Scientist: The target is small ribosomal subunit protein cS23 from Euglena myxocylindracea, with this sequence: MQKFVWKVVCLENKIAICLDQQLADKTSPVTEYFFWPQSDAWDELNKLLESKPWITLSNRIFVLNILTDLINYWDEKKSFDQSDWPLLKEKFPDVVFIYIK

The starting binder is an antibody Fv: VH: EVQLVQSGAEVKKPGESLKISCKGSGYKWTFQWIGWVRQMPGKGLEWMGIIFLHSSTTRYSPSFQGQVTISADKSITTAYLQWSSLKASDTAMYYCARPSYYTGYGPYDLWGQGTLVTVSS VL: DIVMTQTPLSSPVTLGQPASISCRSSQSLSEDDDLALLSWLQQRPGQPPRLLIYEASKRDSGVPDRFSGSGAGTDFTLKISRVEAEDVGVYYCMQSLHYPHTFGGGTKVEIK

Co-folded model of the target and the binder:
Amino acid sequence: MQKFVWKVVCLENKIAICLDQQLADKTSPVTEYFFWPQSDAWDELNKLLESKPWITLSNRIFVLNILTDLINYWDEKKSFDQSDWPLLKEKFPDVVFIYIK
Amino acid sequence: EVQLVQSGAEVKKPGESLKISCKGSGYKWTFQWIGWVRQMPGKGLEWMGIIFLHSSTTRYSPSFQGQVTISADKSITTAYLQWSSLKASDTAMYYCARPSYYTGYGPYDLWGQGTLVTVSS
Amino acid sequence: DIVMTQTPLSSPVTLGQPASISCRSSQSLSEDDDLALLSWLQQRPGQPPRLLIYEASKRDSGVPDRFSGSGAGTDFTLKISRVEAEDVGVYYCMQSLHYPHTFGGGTKVEIK
């Protein structure tokens, strides 16, 4: 079964989001990074996923549900700082969060 | 509670314009699609089209392309169905409904109560 | 457009007996991962449609287990194991994999 991983770079007033494909112990990029909220990462990522015929509809539904929940949660909090890390990992176990000071 | 609430019944004459509404509530509708379905008296269900609230991207059934306008106001989580000039054959029940997946495909798991439109001289 | 063909048009059933409704699509609905975006809707008299079955065989929340769906590809079936008085209405299959989304013509279930 193919496994996809969202990667999120947590920045001061925004997040940068990309999707990787996980194969055994390593990943390969599926998309580049897109920003939220200053750019429409949701729309850009949705378009890219739809354009890739090797991504099954079932997988696209799954990853878009996670992306949507993530962005909605960010919109409520307005920031993901390092002190949020334990809660973020609990709420989004399928997402890799990257903090950059 | 999660629901789609439609505007009330309409009685119109041929040639008049009409805009009916469908409002989503009960959770965050940010990336949801709302579809429109016609049911003529005593007939089955007909898919008219769908709109993405986030971007107002629309898709129409070929049977309804150019016959109606589907629009949205995402700030109030509302979709609209609009006629510029009603015909007697537009007499029907109109439902809005939501496909449950953010892709715009998938099961329509939530339906509005319906808006009866009657067009008669 | 994908044409959805339902049979029978009408299904009068003795209370407590089974009912079976068939739906055939003009194109396969099971392209990826056997994910069939085929739904069954119930419309009771005077009410909006209600989702019963999604992805061909999964019951929606609150749907009694006497309703079951099966099928793949182009052939799908809705079964009611024991018809109750509240099951009277029109049943529609619907595909939501391809635009335009399309419905079957409907099957009226009634008590005889």
């Amino acid at each position: 079964m193919q496994k996809f991983v969202w990667k999120v770079v947590c920045l001061e007033n925004k997040i940068a989001i990309c999707l990787d494909q996980q194969l055994a112990d390593k990943t390969s990029p599926v998309t580049e990074y897109f920003f939220w909220p200053q750019s429409d990462a949701w729309d850009e990522l949705n378009k890219l996923l739809e354009s890739k015929p090797w991504i099954t509809l079932s997988n696209r539904i799954f990853v878009l549900n996670i992306l949507t929940d993530l962005i909605n949660y960010w919109d409520e909090k307005k920031s993901f700082d390092q002190s949020d890390w334990p809660l973020l990992k609990e709420k989004f176990p399928d997402v890799v969060f990257i903090y950059i000071k | 509670e999660v629901q789609l609430v439609q505007s009330g019944a309409e009685v119109k004459k041929p040639g008049e314009s009409l805009k009916i509404s469908c409002k989503g509530s009960g959770y965050k509708w940010t990336f949801q699609w709302i579809g429109w379905v016609r049911q003529m008296p005593g007939k089955g269900l007909e898919w008219m089209g769908i709109i993405f609230l986030h971007s107002s991207t629309t898709r129409y059934s070929p049977s309804f392309q150019g016959q109606v306008t589907i629009s949205a106001d995402k700030s109030i989580t509302t979709a609209y169905l609009q006629w510029s000039s009603l015909k007697a054959s537009d007499t029907a029940m109109y439902y809005c409904a939501r496909p449950s997946y953010y892709t715009g495909y998938g099961p329509y798991d939530l339906w509005g109560q319906g808006t009866l439109v009657t067009v008669s001289s | 457009d994908i044409v959805m063909t339902q049979t029978p048009l009408s299904s009068p059933v003795t209370l407590g007996q089974p009912a079976s409704i068939s739906c055939r699509s003009s194109q396969s609905l099971s392209e990826d991962d056997d994910l069939a975006l085929l739904s069954w809707l119930q419309q009771r008299p005077g009410q909006p449609p209600r989702l019963l079955i999604y992805e061909a065989s999964k019951r929606d929340s609150g749907v009694p287990d006497r309703f079951s769906g099966s099928g793949a590809g182009t052939d799908f079936t809705l079964k009611i194991s024991r018809v109750e008085a509240e099951d009277v209405g029109v049943y529609y299959c619907m595909q939501s994999l391809h635009y335009p989304h399309t419905f079957g013509g409907g099957t009226k279930v009634e008590i005889k």

Numbering is sequential along each chain. H: and L: mark the binder's heavy and light chains, and unprefixed residues belong to the target. How does the binder sit?

Colleague: All structures and binding outcomes here are computed, and none is measured. The binder covers a mostly helical surface. H:Phe31 nestles among Trp36, Trp42, Thr68 and Ile71, while H:Lys28 reaches Asn72 and Asp75. H:Phe52 rests on Trp42, and H:His54 hydrogen-bonds to Asp40. In CDR-H3, H:Tyr101 and H:Thr103 meet Ile61, and H:Tyr102 lies against Asn65 and Thr68. CDR-L1 touches Thr56 through Ser58.

Scientist: L:Asp33 rests on Thr56 and hydrogen-bonds to it. Is the L:D33P variant going to bind the target worse?

Colleague: No, it is predicted to bind about equally. Proline makes no lasting contact and the H:Lys28 salt bridge to Asp75 goes, but H:Thr103 gains Leu57 and Arg60, which may compensate. The starting design stays.

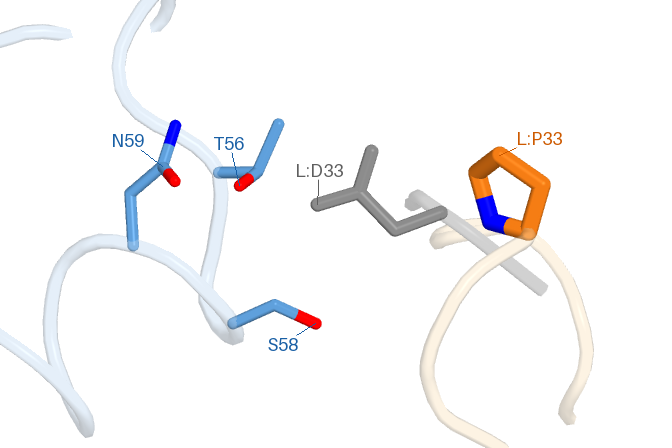
L:D33P near Thr56, Ser58 and Asn59, with the old side chain gray, the new one orange and target residues blue. Each close-up shows one of several predicted models, with close polar atoms joined by dashes; a bond that most other predictions lack is treated as absent in the text.

Scientist: H:F31Y+L:D33T changes the ring beside Trp36 and Trp42, along with that Thr56 partner. It would impair recognition of the target. True?

Colleague: True, predicted recognition is impaired. H:Tyr31 loses Trp36, and L:Thr33 only grazes Leu57. The added hydroxyl may fit poorly among hydrophobic neighbours, though either mutation could be responsible.

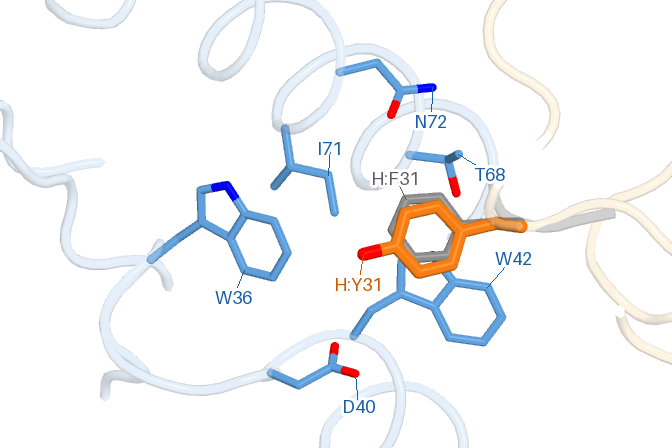
H:F31Y among Trp36, Trp42, Thr68 and Ile71.

Scientist: H:His54 hydrogen-bonds to Asp40 in a target loop. What is the net effect of H:H54E?

Colleague: A large net loss in predicted binding. No reliable pose emerges, so the new contacts are unknown. Repulsion between glutamate and Asp40 is a plausible cause.

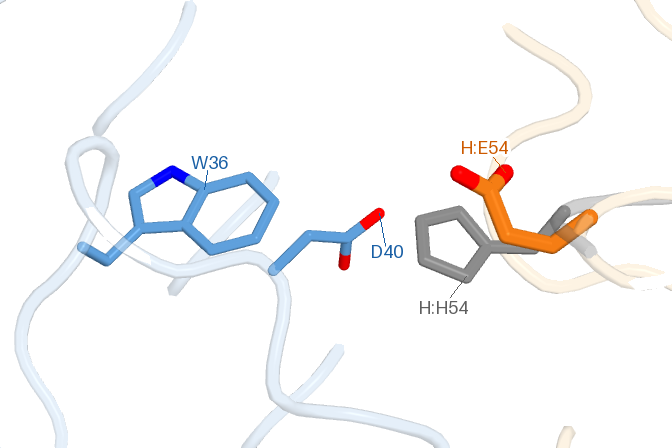
H:H54E beside Trp36 and Asp40.

Scientist: H:Thr103 touches Ile61, while H:Ser55 in CDR-H2 and L:Ala36 in CDR-L1 have no stable target partner. Is H:S55N+H:T103V+L:A36V likely to gain or lose affinity?

Colleague: It is expected to gain slightly, and becomes the best design so far. H:Asn55 hydrogen-bonds to Asp43, H:Val103 touches both Leu57 and Ile61, and L:Val36 stays out of contact. Asparagine's longer reach and valine's nonpolar surface may both help, but their shares cannot be separated.

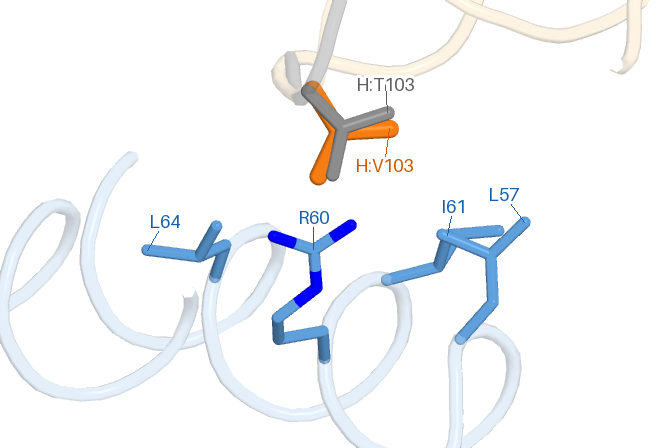
H:T103V with Leu57, Arg60, Ile61 and Leu64.

Scientist: In this design, L:Asp33 hydrogen-bonds to Thr56 and Ser58. Is L:D33P going to bind worse here?

Colleague: No, about equally in the prediction. Proline gives up both bonds, but L:Asp32 bonds to the Ser58 backbone, L:Leu35 meets Ser58 and H:Tyr105 meets Leu57. Other residues seem able to fill in.

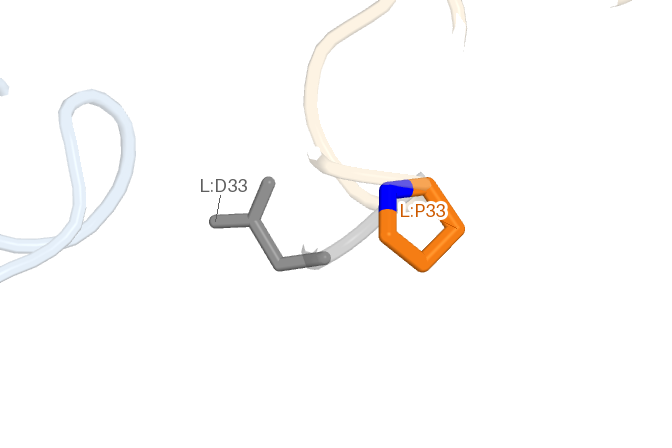
L:D33P, with the old binder laid onto the new pose.

Scientist: H:Lys28 in CDR-H1 now only brushes Asn72 and Asp75. H:K28S+L:D33P, which also replaces that aspartate, would impair recognition. True?

Colleague: True, modelled recognition suffers. H:Ser28 and H:Tyr27 both hydrogen-bond to Asn72, while L:Pro33 again lacks a partner. Since proline alone is neutral, suspicion falls on serine or the combination, though the contacts do not explain the loss.

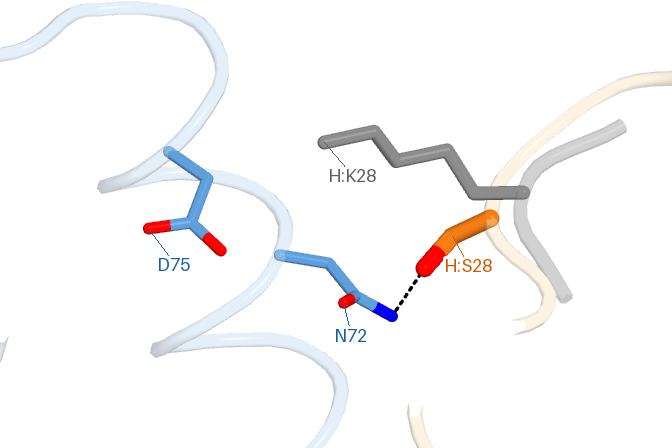
H:K28S near Asn72 and Asp75.

Scientist: H:Phe31 contacts Trp36, Trp42, Thr68 and Ile71. What is the net effect of H:F31L alone?

Colleague: A net loss in computed binding. Leucine keeps the helical partners but misses Trp36 on the strand. Hydrophobicity alone seems insufficient, and spanning this pocket probably takes the broad phenyl ring.

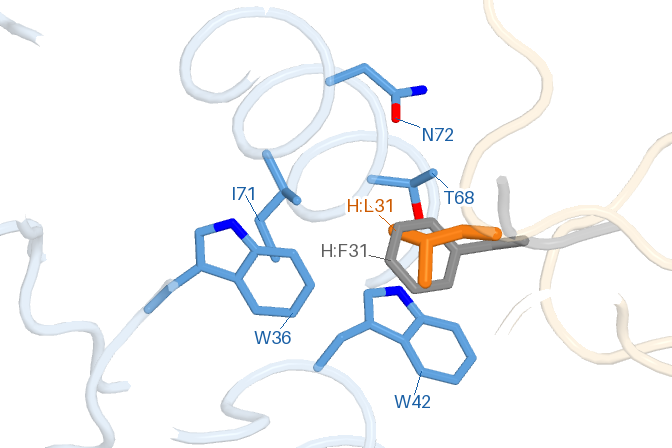
H:F31L among Trp36, Trp42, Thr68 and Ile71.

Scientist: Return to L:Asp33, bonded to Thr56 and Ser58. Is L:D33N likely to gain or lose affinity?

Colleague: It is predicted to gain, and is carried forward. L:Asn33 settles against Leu57, while L:Asp34 forms hydrogen bonds to Ser58 and the backbone of Leu57 and Ser58. Proline removes the charge too, without benefit, so the neutral amide may specifically allow a better loop arrangement.

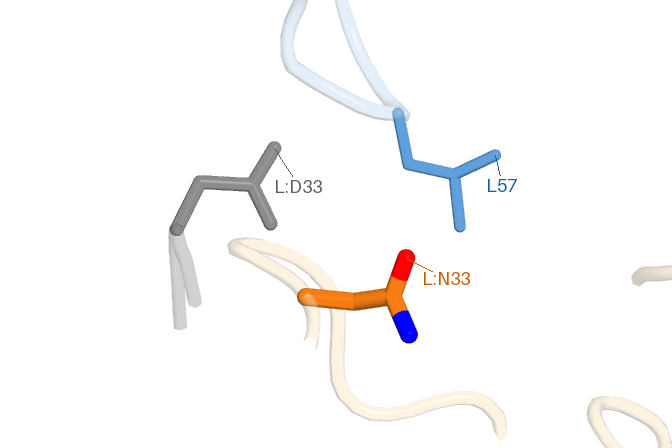
L:D33N beside Leu57, with the old binder laid onto the new pose.

Scientist: H:F31D+H:Y101E+H:Y102T replaces the rings on the tryptophan pocket, on Ile61, and on Asn65 and Thr68, respectively. Is it going to bind worse?

Colleague: Yes, far worse by prediction, with no trustworthy pose to inspect. Trading aromatic surface for polar and acidic groups probably ruins the hydrophobic packing, although no single mutation can be blamed.

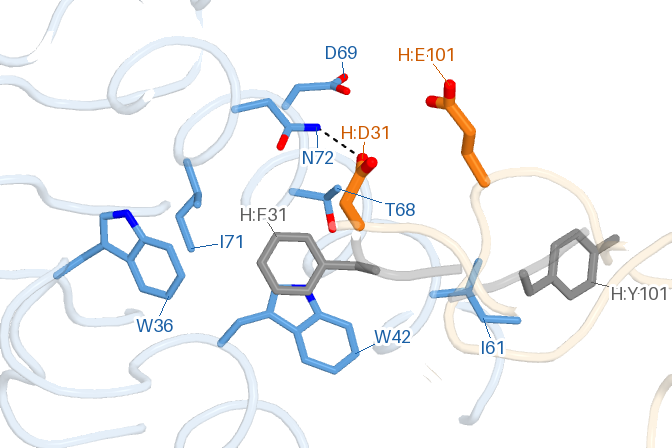
H:F31D and H:Y101E with Trp36, Trp42, Ile61, Thr68 and Ile71.

Scientist: H:Lys28 now leans on Asn72 and bonds to its backbone, and H:Phe52 in CDR-H2 touches Trp42. What is the net effect of H:K28N+H:F52L?

Colleague: A net gain in predicted binding, so both join the best design so far. H:Asn28 hydrogen-bonds to Asn72, and H:Leu52 keeps Trp42. Elsewhere H:Phe31 gains Asn72, H:Tyr102 gains Leu64 and L:Leu37 gains Leu57. The smaller pair may let the whole binder sit more snugly.

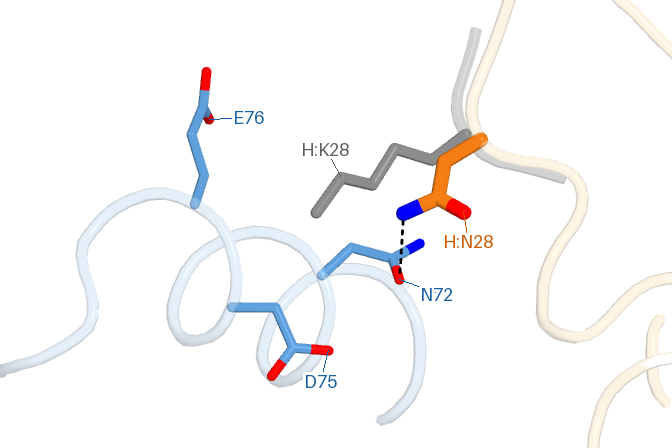
H:K28N near Asn72, Asp75 and Glu76.

Scientist: H:Asn55 bonds to Asp43, H:Tyr102 covers Leu64, Asn65 and Thr68, and L:Leu37 touches Leu57. H:N55S+H:Y102L+L:L37Q would impair recognition. True?

Colleague: True, and the predicted loss is large. H:Ser55 hardly reaches Asp43, H:Leu102 loses Asn65, and L:Gln37 sets a polar side chain against Leu57. H:Phe31 also slips off Trp36 and Asn72. Poorer packing at several sites probably outweighs a new salt bridge from H:Arg59 to Glu50.

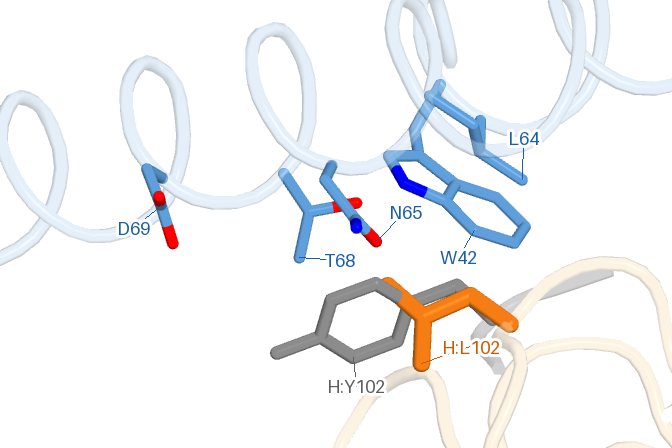
H:Y102L against Leu64, Asn65 and Thr68.

Scientist: H:Y102F removes just the hydroxyl from the ring lying along that helix. Is it likely to gain or lose affinity?

Colleague: Likely neither; computed affinity holds. Phenylalanine keeps Leu64, Asn65 and Thr68, suggesting that the ring does the work. Tyrosine stays in the design.

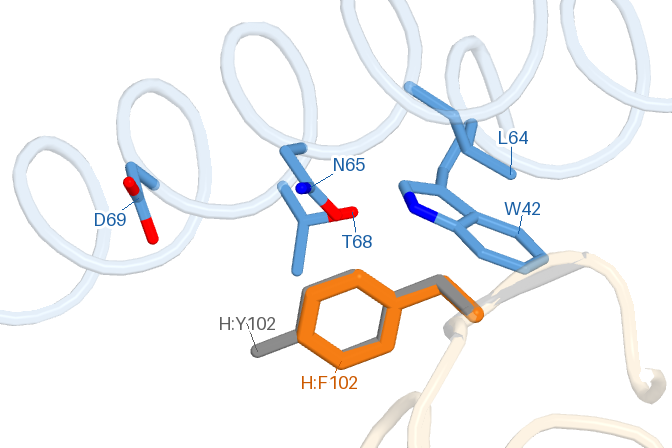
H:Y102F against Leu64, Asn65 and Thr68.

Scientist: H:Asn28 bonds to Asn72, L:Asp34 bonds to Thr56 and Ser58, and L:Leu37 meets Leu57. Is H:N28Y+L:D34N+L:L37F going to bind worse?

Colleague: No, it is expected to bind about equally. H:Tyr28 rests on Asn72 and bonds to Glu76, and L:Phe37 spans Leu57 and Ile61. L:Asn34 disengages, but L:Asn33 picks up Ser58. Gains and losses may cancel.

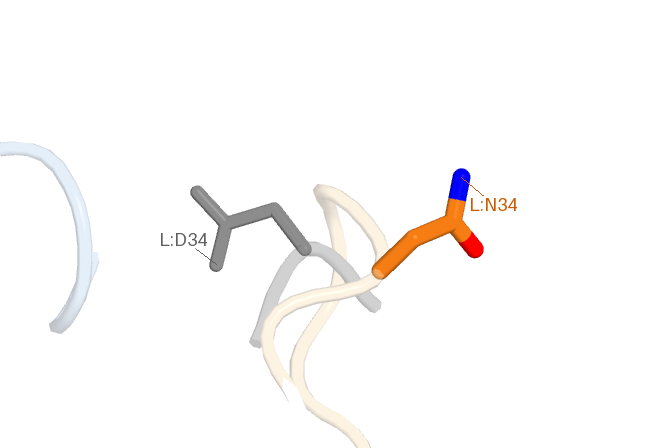
L:D34N, with the old binder laid onto the new pose.

Scientist: H:Y102S+H:V103Y+L:L37I alters the ring on Leu64, Asn65 and Thr68, the valine on Ile61 and the leucine on Leu57. It would impair recognition. True?

Colleague: True, modelled recognition falls sharply. H:Ser102 bonds to Asn65 but loses Thr68, H:Tyr103 leaves Ile61 for Asn46 and Glu50, and L:Ile37 keeps Leu57. H:His54 also loses its packing against Trp36 and Asp40. A ring one position along apparently cannot replace the original, though the mutations' effects are entangled.

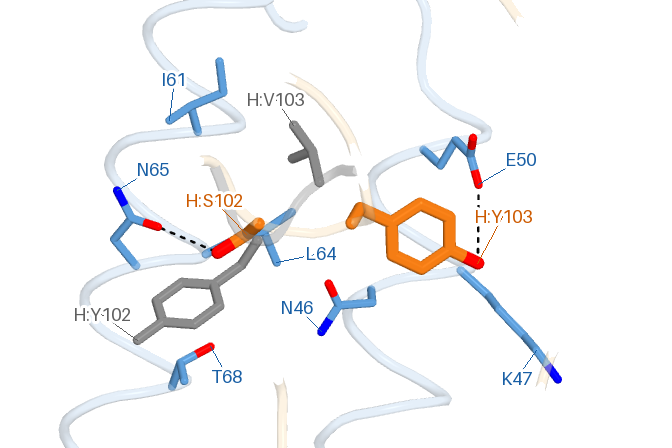
H:Y102S and H:V103Y with Asn46, Glu50, Ile61, Leu64, Asn65 and Thr68.

Scientist: In the best design so far, H:His54 lies against Trp36 and hydrogen-bonds to Asp40. What is the net effect of H:H54K?

Colleague: A net loss in predicted binding, even though lysine forms a salt bridge with Asp40 and touches Trp36 and Trp42. Some light-chain packing disappears too. Confining a flexible, charged side chain here may cost more than the bridge repays.

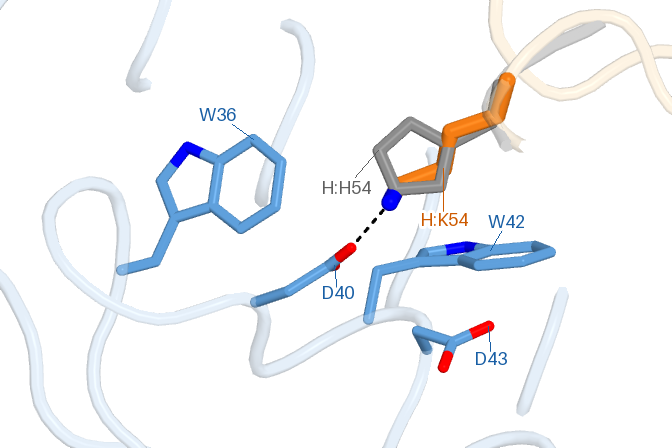
H:H54K near Trp36, Asp40, Trp42 and Asp43.

Scientist: Is H:H54Y, at that same site by Trp36 and Asp40, likely to gain or lose affinity?

Colleague: Likely neither; predicted affinity holds. Tyrosine keeps both partners and the hydrogen bond, and adds Trp42, while L:Asp34 loses its bonds to Ser58. A flat ring that can donate a hydrogen bond seems to suit this position. Histidine is retained.

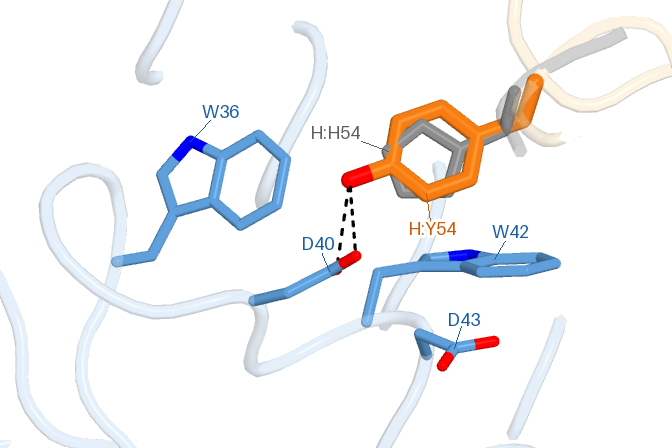
H:H54Y near Trp36, Asp40, Trp42 and Asp43.

Scientist: H:Val103 touches Ile61, and L:Asp34 bonds to Thr56 and Ser58. Is H:V103I+L:D34L going to bind worse?

Colleague: No, modelled binding is about equal. H:Ile103 spreads across Leu57, Ile61 and Leu64. L:Leu34 makes no lasting contact, but L:Asp32 bonds to Ser58, so this loop again seems able to trade partners.

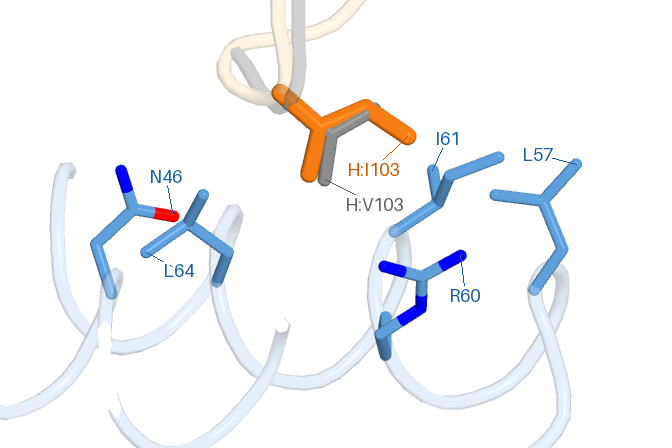
H:V103I with Leu57, Arg60, Ile61 and Leu64.

Scientist: H:N28K+H:N55S restores the starting residues where asparagines bond to Asn72 and Asp43. It would impair recognition. True?

Colleague: Not true; predicted recognition stays steady. H:Lys28 touches Asn72 and forms a salt bridge with Asp75, while H:Ser55 only skims Asp43. Neither asparagine seems essential. This hints that H:F52L matters in the earlier paired gain, though no variant isolates it.

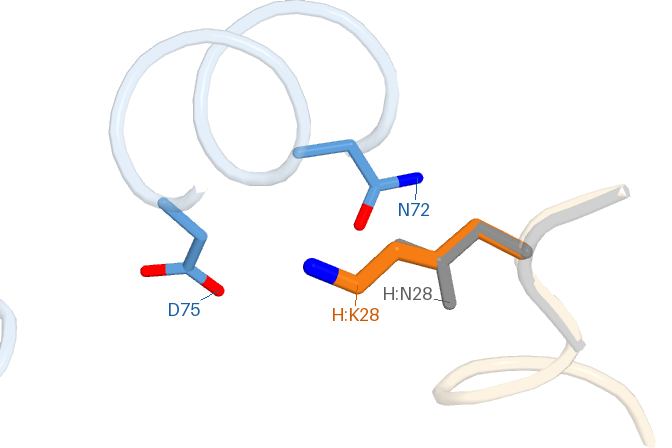
H:N28K near Asn72 and Asp75.

Scientist: What is the net effect of H:N28Y alone, replacing the asparagine bonded to Asn72?

Colleague: No net effect is predicted. Tyrosine still rests on Asn72 and hydrogen-bonds to Glu76 instead, apparently an even exchange.

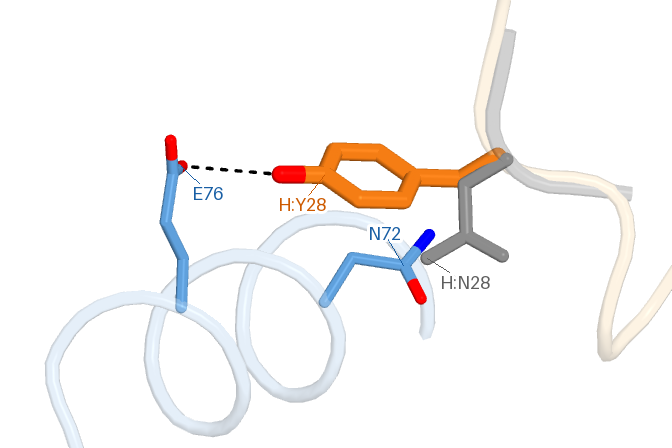
H:N28Y near Asn72 and Glu76.

Scientist: Which design is best overall?

Colleague: The one carrying H:K28N+H:F52L+H:S55N+H:T103V+L:D33N+L:A36V. It is predicted to bind far better than the start, with a confidently modelled interface. Its sequence is: VH: EVQLVQSGAEVKKPGESLKISCKGSGYNWTFQWIGWVRQMPGKGLEWMGIILLHNSTTRYSPSFQGQVTISADKSITTAYLQWSSLKASDTAMYYCARPSYYVGYGPYDLWGQGTLVTVSS VL: DIVMTQTPLSSPVTLGQPASISCRSSQSLSEDNDLVLLSWLQQRPGQPPRLLIYEASKRDSGVPDRFSGSGAGTDFTLKISRVEAEDVGVYYCMQSLHYPHTFGGGTKVEIK

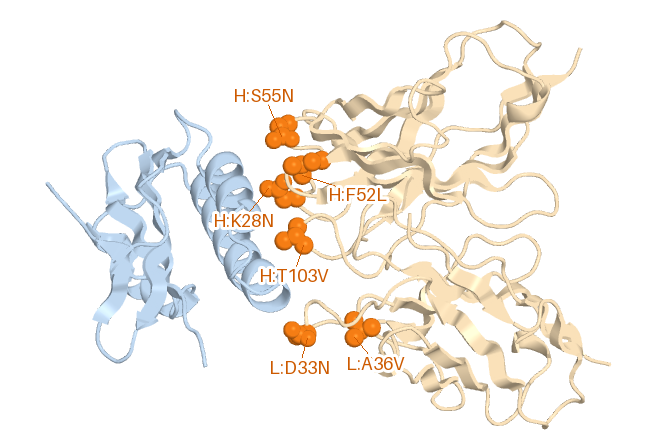
The whole final complex, with the target pale blue, the binder pale orange and side chains that differ from the start as orange spheres.

Scientist: What does this target want from a binder?

Colleague: The predictions favor an aromatic and hydrophobic centre. That means phenylalanine at H:31 to span Trp36 and Trp42, and tyrosine or phenylalanine at H:102 along Leu64, Asn65 and Thr68. At H:54 they favor a hydrogen-bonding ring, histidine or tyrosine, facing Asp40. The better designs also have H:Leu52 on Trp42, and H:Tyr101 with valine or isoleucine at H:103 on Ile61, though none of these positions is varied alone.

The edges look more forgiving. H:28 accepts asparagine, tyrosine or lysine, and the bond from H:Asn55 to Asp43 appears optional. In CDR-L1, asparagine is favored at L:33, with nonpolar neighbours covering Leu57 and a polar one available for Ser58.

The predictions argue against glutamate or lysine at H:54, leucine at H:31, and combinations that strip the rings from H:31 or H:102. An extra hydrogen bond or salt bridge does not reliably make up for a poorer fit at those positions.